# Antibody substitutions at the interface with a DUF2283 protein

The target is a DUF2283 domain-containing protein from Cyanobacteriota.

Target sequence: MAVVEESLDYLKFVPLLQDLPKRPFLLLYDAEADVLYIDFHNPPISSDDTELTDDDVVIRYGENDEVVGLTVLHAGDRPLPKLA

Starting antibody Fv, numbered sequentially along each chain: VH: QVELVQSGAEVKKPGESLKISCKGSGYGKSVLYIGWVRQAPGKGLEWMGIILVEKSVIRYSPSFQGQVTISADKSISTAYLQWSSLKASDTAMYYCARANLTGYLYYLDYWGQGTLVTVSS VL: DIALTQPASVSGSPGQSITISCTGTSSDIGGYSYVSWYQQHPGKAPKLMIYEDSKRPSGVSNRFSGSKSGNTASLTISGLQAEDEADYYCSSTGGSNFTGVFGGGTKLTVL

Computed backbone of the complex, before any changes:
Amino acid sequence: MAVVEESLDYLKFVPLLQDLPKRPFLLLYDAEADVLYIDFHNPPISSDDTELTDDDVVIRYGENDEVVGLTVLHAGDRPLPKLA
Amino acid sequence: QVELVQSGAEVKKPGESLKISCKGSGYGKSVLYIGWVRQAPGKGLEWMGIILVEKSVIRYSPSFQGQVTISADKSISTAYLQWSSLKASDTAMYYCARANLTGYLYYLDYWGQGTLVTVSS
Amino acid sequence: DIALTQPASVSGSPGQSITISCTGTSSDIGGYSYVSWYQQHPGKAPKLMIYEDSKRPSGVSNRFSGSKSGNTASLTISGLQAEDEADYYCSSTGGSNFTGVFGGGTKLTVL
Repeated sequence: MAVVEESLDYLKFVPLLQDLPKRPFLLLYDAEADVLYIDFHNPPISSDDTELTDDDVVIRYGENDEVVGLTVLHAGDRPLPKLA
Repeated sequence: QVELVQSGAEVKKPGESLKISCKGSGYGKSVLYIGWVRQAPGKGLEWMGIILVEKSVIRYSPSFQGQVTISADKSISTAYLQWSSLKASDTAMYYCARANLTGYLYYLDYWGQGTLVTVSS
Repeated sequence: DIALTQPASVSGSPGQSITISCTGTSSDIGGYSYVSWYQQHPGKAPKLMIYEDSKRPSGVSNRFSGSKSGNTASLTISGLQAEDEADYYCSSTGGSNFTGVFGGGTKLTVL
């Protein structure tokens, strides 16, 4: 029962999906480093070109300037979006 | 072209501290991930950890957590590997390598020349 | 603590093909992971030969090929040459903890 309740805590992010672009994505959260990896391909595809934004996001570029993923640094420090 | 230049060989005694360096160049405006790899004499390669130089985001291999300190100075594109108290078992070749990431998965595409650390009485 | 299993040594004659295996578990090679392969000549730094299971970096001969099936990755060297004599390491990064691991290494001898 406690393991099931803990798993259901993941439902907290479901309401946020409504406003996202309509494409598949993969999420992996590294809690020890506080880094969230977002990838738009399965399996992820490589990039040799990256850009670090002012708000601590590494944008990963593939061919033809396609954004193939995001590496979100300090992910747990970010404010929650408003739900209304 | 990416190039990694490591600090020179070190001969130390047990209990001494040591900080070795790995300076990167030729990676343009992309971020720099540096991994550290140990190779004891006559032995294989071991992952030690990885650092994103620009923001000092660090992951240690479990075997090396608490055994070494990985750090960086982004102003000079340099990563460091540091011991507070060396042991004879720390005698090894230490490589740094640039990690290229595919999502959170990585591979080491450019390698430094290695720094030999010898720890003996 | 997680280790990838490689044969300690393999050998072949010039012109032959050889395959080096790298066996792990469903939590590394058999899971959500990529395998890379490194060549190391004596006294030299390792060199990347294969990444993302089967891709070759620019400048690596097409005699080198990689594959992965289940919990086992393979490096195949065709048209074996004297300069291929070296140690070969597989490596996997994967799973939830971002931890890399190397295989124990394989010494390739060309006879």

All structures described here, and all effects on binding, are computed rather than measured.

## Round 1

Heavy S30G with light F98P is predicted to weaken binding, so the starting design remains the incumbent. Heavy S30, in CDR-H1, hydrogen-bonds to target D49 and the T50 backbone, while light F98, in CDR-L3, grazes target D30 and Y37. The variant cannot be placed reliably. Either the missing hydroxyl or proline's constraint on the loop could be responsible.

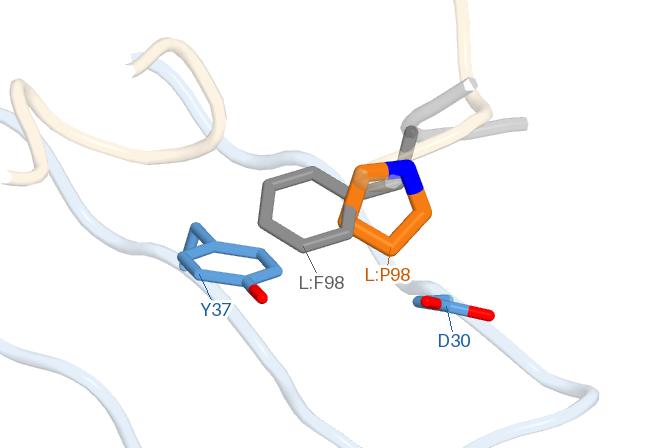
Light F98P near target D30 and Y37, with the old side chain gray, the new one orange and target residues blue. In every panel, a dashed line is a polar contact in that particular model; a bond that most other predictions lack is treated as absent in the text.

## Round 2

Heavy N100V/L101M, in CDR-H3, is expected to help and becomes the incumbent. Valine rests against target S47 and D48, which asparagine hardly reaches, whereas methionine makes only marginal contact, as leucine does. Elsewhere, heavy R98 gains a salt bridge to target D48, heavy S30 bonds to that residue's backbone, and heavy V57 meets target L73. The loops may seat better, though neither substitution can be credited alone.

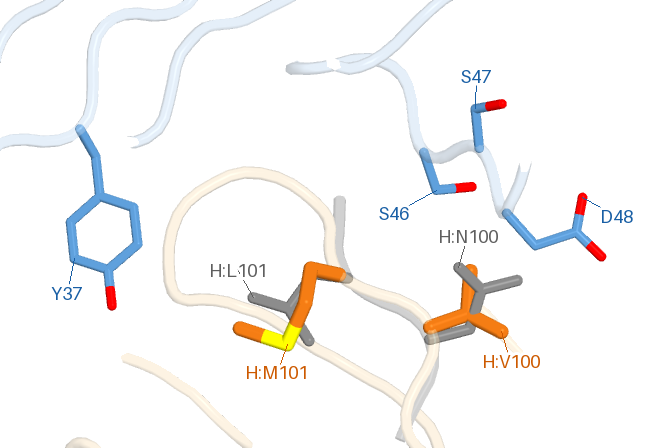
Heavy N100V/L101M beside target Y37, S46, S47 and D48.

## Round 3

Heavy V100N/T102A with light S96E is predicted to strengthen binding, and all three are carried forward. Asparagine now hydrogen-bonds to target D48 and the S47 backbone, and alanine preserves threonine's packing on target P44, I45 and S46. Light position 96 has no lasting contact in either form. Heavy M101 gains a main-chain bond with target S47, heavy L105 reaches target P44, and heavy Y107 bonds to target S46. The smaller alanine may let CDR-H3 settle closer.

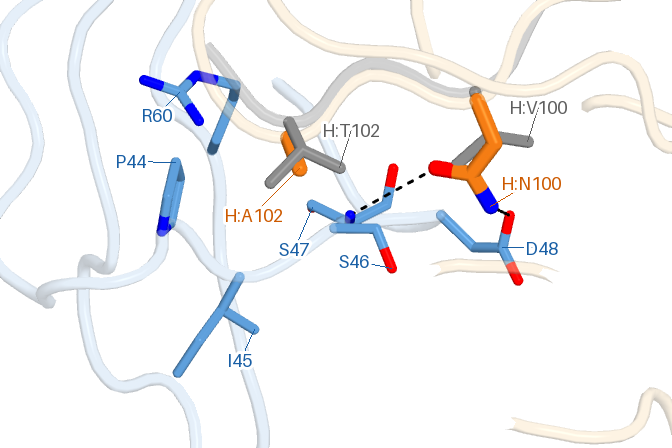
Heavy V100N/T102A with target P44 through D48 and R60.

## Round 4

With light Y32F/Y34W, in CDR-L1, predicted binding is weaker than the incumbent's. Light Y32 lies against target P44, but phenylalanine only brushes N42. Light Y34 contacts target P43 and hydrogen-bonds to the P44 backbone, whereas tryptophan shifts to S46. Aromatic character alone seems insufficient to hold this proline-rich loop.

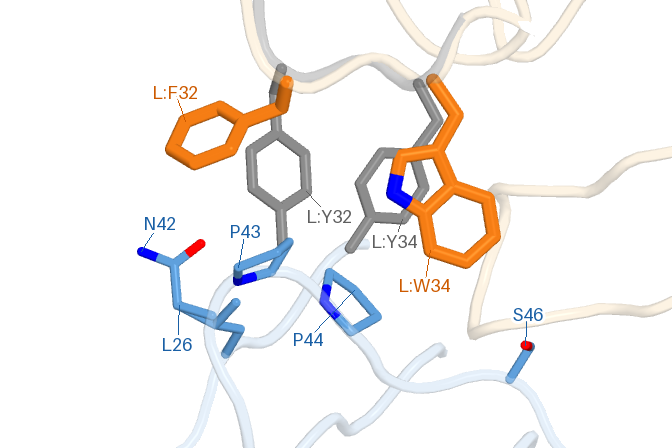
Light Y32F/Y34W with target L26, N42, P43, P44 and S46.

## Round 5

Heavy K29Y with light E52V is expected to hurt and is not kept. The new tyrosine packs against and hydrogen-bonds to target D48, where lysine only skims T50. In CDR-L2, however, valine forfeits glutamate's hydrogen bonds to target S46, and heavy N100 and M101 lose theirs to the target S47 backbone. These losses plausibly outweigh the added contact.

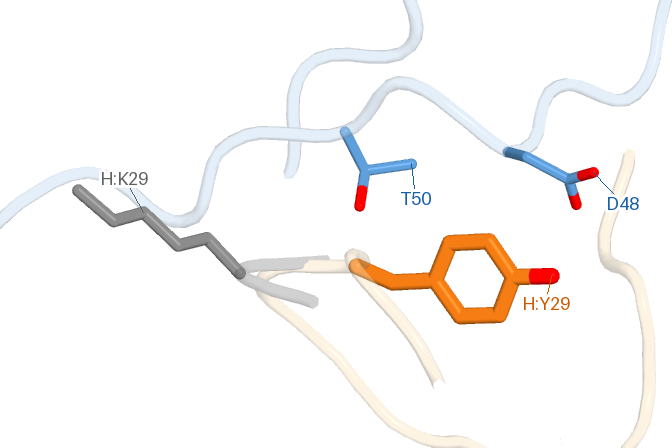
Heavy K29Y near target D48 and T50, with the old binder overlaid on the new pose.

## Round 6

The heavy V57F/I58M/G103R variant is expected to be a much weaker binder, and the incumbent stands. Heavy V57 contacts target L73, heavy I58 sits near target A33, and heavy G103 lies just off target Y37, D39, P44 and R60. No dependable pose emerges for the variant. Crowding by phenylalanine or arginine is a possible cause.

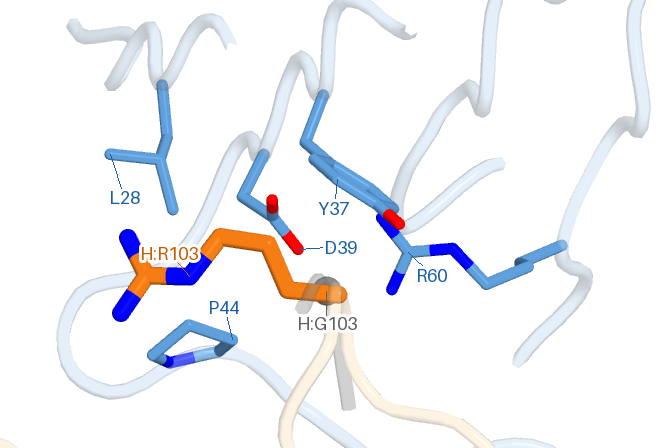
Heavy G103R among target L28, Y37, D39, P44 and R60.

## Round 7

With heavy E54Q/N100V, predicted binding is stronger, giving a new incumbent. Glutamine, in CDR-H2, keeps glutamate's contact with target L52 while removing a negative charge, which may suit this acidic target. Valine exchanges hydrogen bonds for packing on target S47 and D48. The heavy M101 backbone gains a bond to target R60, although heavy Y107 releases target S46. Since the opposite exchange at heavy position 100 accompanies a predicted gain in round 3, valine's own contribution is uncertain.

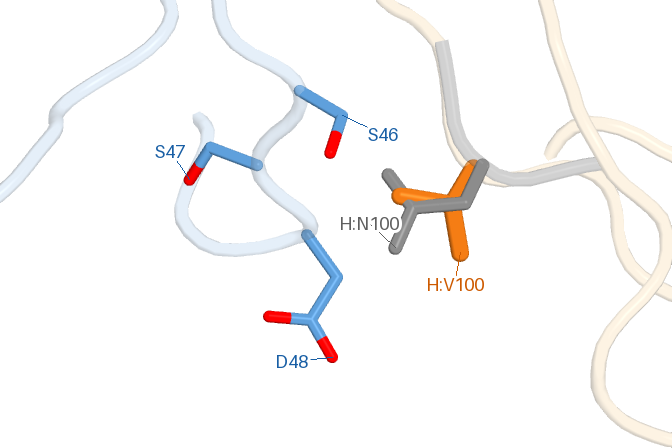
Heavy N100V beside target S46, S47 and D48.

## Round 8

Heavy V100W/M101N with light Y34I is predicted to weaken binding greatly and is discarded. Both new heavy residues hydrogen-bond to target S47, and tryptophan extends to T50. However, heavy S30 loses its bonds to the target D48 and T50 backbones, and isoleucine abandons the tyrosine's hold on target P43 and P44. New bonds from CDR-H3 apparently cannot compensate for these losses on either side.

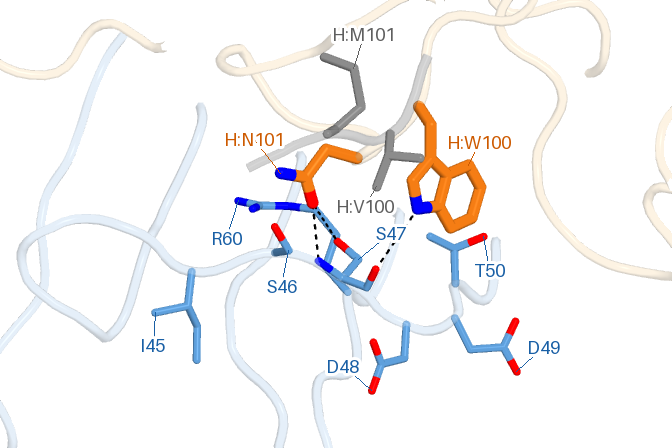
Heavy V100W/M101N with target I45 through T50 and R60.

## Round 9

Heavy A102E/G103R is expected to hurt severely, leaving the incumbent in place. Alanine fits against target P44 and S46, and glycine only grazes the neighboring surface. With long, charged side chains at both positions, the complex cannot be modelled confidently. As in round 6, this suggests limited room at the tip of CDR-H3.

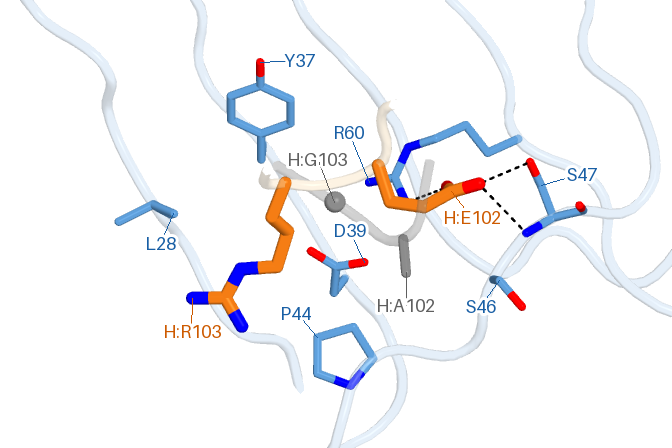
Heavy A102E/G103R with target L28, Y37, D39, P44, S46, S47 and R60.

## Round 10

For heavy V31S/K55Y, predicted binding is far weaker, and neither substitution is retained. Serine adds a hydrogen bond to target T50 but gives up valine's packing on L52 and V58. Tyrosine covers target L52, D56 and L73 as lysine does and bonds to the T53 backbone, yet cannot form the salt bridge with D56. These strands appear to favor nonpolar contact and charge pairing over extra hydroxyls.

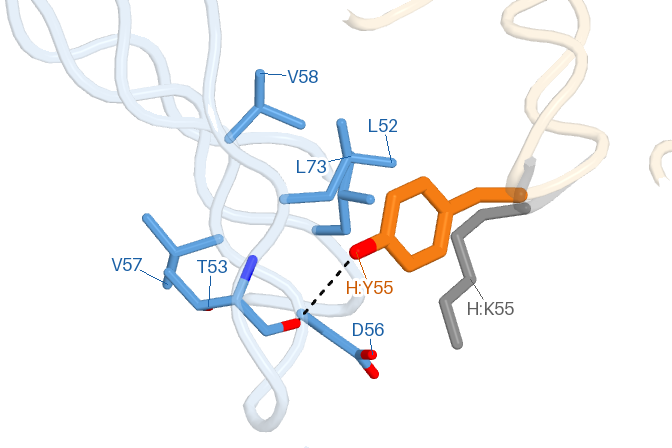
Heavy K55Y with target L52, T53, D56, V57, V58 and L73.

## Round 11

Heavy Q54G/R59N is predicted to weaken binding and is set aside. Glycine removes the contact with target L52. Arginine forms salt bridges with target D30 and E32, whereas the shorter, neutral asparagine only hydrogen-bonds to D30. Heavy V57 also leaves target L73, consistent with a general loosening of CDR-H2.

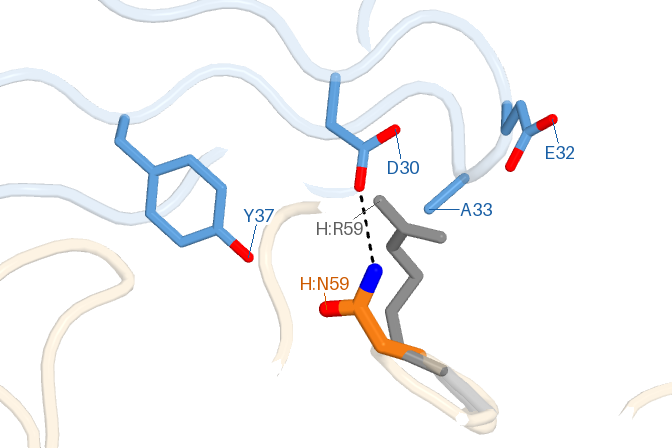
Heavy R59N near target D30, E32, A33 and Y37.

## Round 12

Combining heavy A102S with light E52Y is expected to give a far weaker binder, so the incumbent is unchanged. Serine keeps alanine's packing and adds a bond to the target S46 backbone. Tyrosine trades glutamate's bond to target S46 for one to the P44 backbone. Meanwhile, heavy L105 and light Y32 come away from target P44, and heavy M101 from target R60. The bulky ring may displace its neighbors, though serine could also contribute.

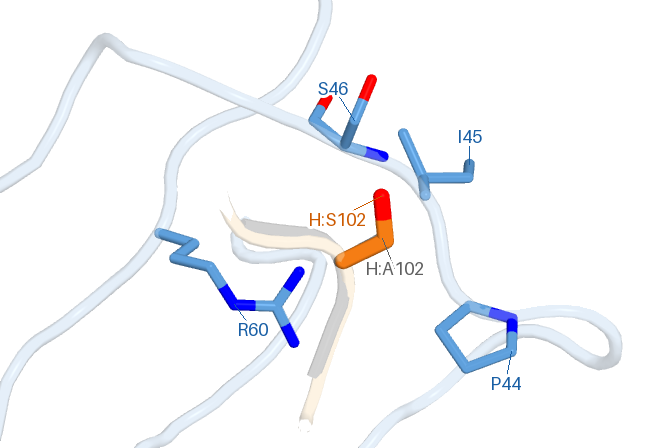
Heavy A102S beside target P44, I45, S46 and R60.

## Round 13

Heavy Y33V/G103E is expected to hurt and is not adopted. Valine loses tyrosine's faint contact with target V58 and T71. Glutamate fills the space by target L28, Y37, D39 and P44, but brings its negative charge close to D39. The salt bridge from heavy R98 to target D48 also disappears. Repulsion may offset the added packing, though the arginine variants suggest that size matters too.

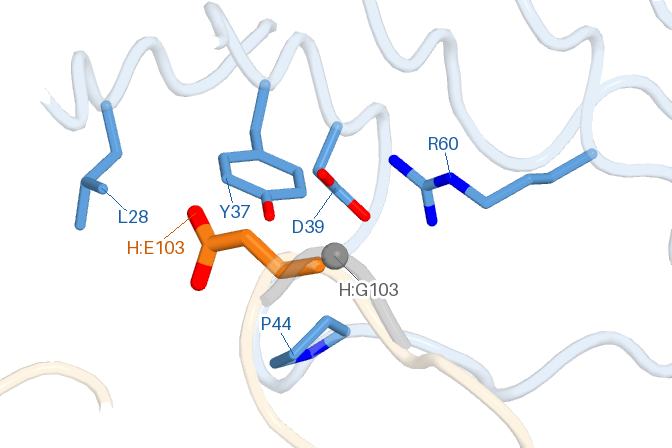
Heavy G103E among target L28, Y37, D39, P44 and R60.

## Round 14

Heavy Y107I with light Y34F/F98I is predicted to weaken binding sharply and is rejected. Phenylalanine still meets target P43 but, lacking the hydroxyl, loses the bond to the P44 backbone, along with the packing there. Light I98 scarcely reaches target D30, against which light F98 rests. Heavy position 107 stays marginal to target S46. The lost hydroxyl is a plausible cause, though it is not isolated.

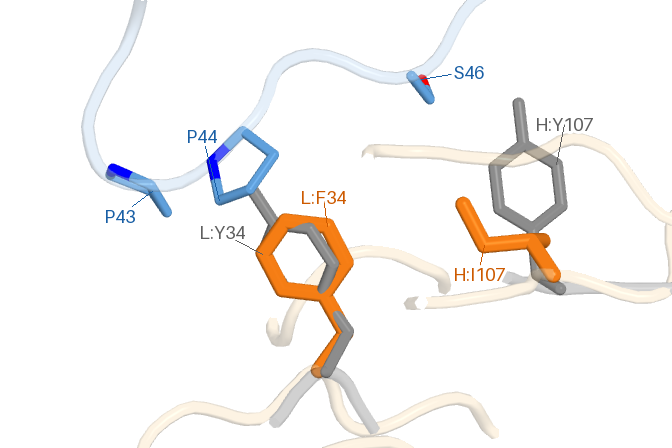
Light Y34F and heavy Y107I with target P43, P44 and S46.

## Round 15

With heavy V100N/A102T and light T93S, predicted binding is much weaker, and the incumbent holds. Asparagine replaces valine's packing with a bond to target D48, and threonine adds contact with target I45. Light position 93 stays out of steady contact. Heavy M101 loses its backbone bonds to target S47 and R60, perhaps because the branched threonine shifts the loop. The substituted residues' own contacts do not explain so large a drop.

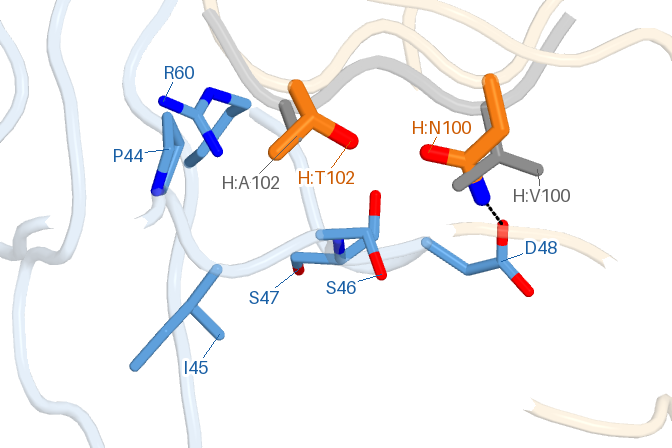
Heavy V100N/A102T with target P44 through D48 and R60.

## The final design and the target's preferences

The best design is the incumbent from round 7, carrying heavy E54Q/N100V/L101M/T102A and light S96E. It is expected to be a much stronger binder than the start, although its modelled interface is only moderately confident.

Final sequence: VH: QVELVQSGAEVKKPGESLKISCKGSGYGKSVLYIGWVRQAPGKGLEWMGIILVQKSVIRYSPSFQGQVTISADKSISTAYLQWSSLKASDTAMYYCARAVMAGYLYYLDYWGQGTLVTVSS VL: DIALTQPASVSGSPGQSITISCTGTSSDIGGYSYVSWYQQHPGKAPKLMIYEDSKRPSGVSNRFSGSKSGNTASLTISGLQAEDEADYYCSSTGGENFTGVFGGGTKLTVL

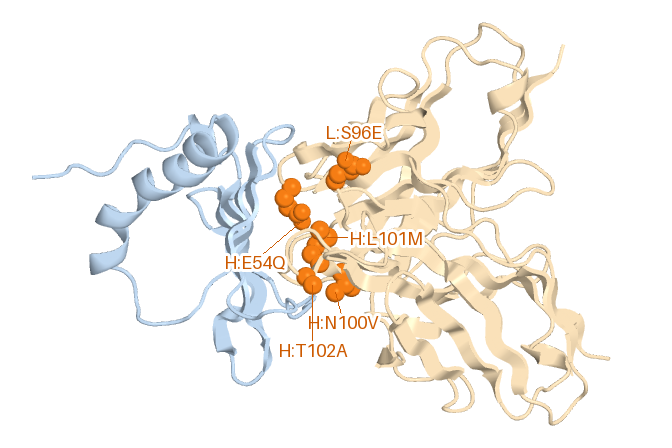
The final complex, with the target pale blue, the binder pale orange and side chains that differ from the start as orange spheres.

Because every round combines substitutions, preferences at single positions are inferences. Along the target loop from P43 to D48, the predictions favor a compact CDR-H3 tip of heavy A102 and G103, with the heavy M101 backbone bonded to target S47 and R60. Heavy position 100 accommodates valine or asparagine, and heavy R98 pairs with target D48. Light Y32 and Y34 cover the target prolines, and light E52 accepts a hydrogen bond from target S46.

Across the target strands and their adjoining turn, the predictions favor a small hydroxyl at heavy S30, nonpolar packing from heavy V31 and V57, and neutral glutamine at heavy position 54. Heavy L52 and Y104, never varied, add packing on target L73 and on target L28 and Y37, respectively. Positive charges are favored at heavy K55, facing target D56, and at heavy R59, facing target D30 and E32. The predictions disfavor enlarging or charging the CDR-H3 tip, replacing light Y34 or E52, and trading established packing or salt bridges in CDR-H1 and CDR-H2 for new hydrogen bonds.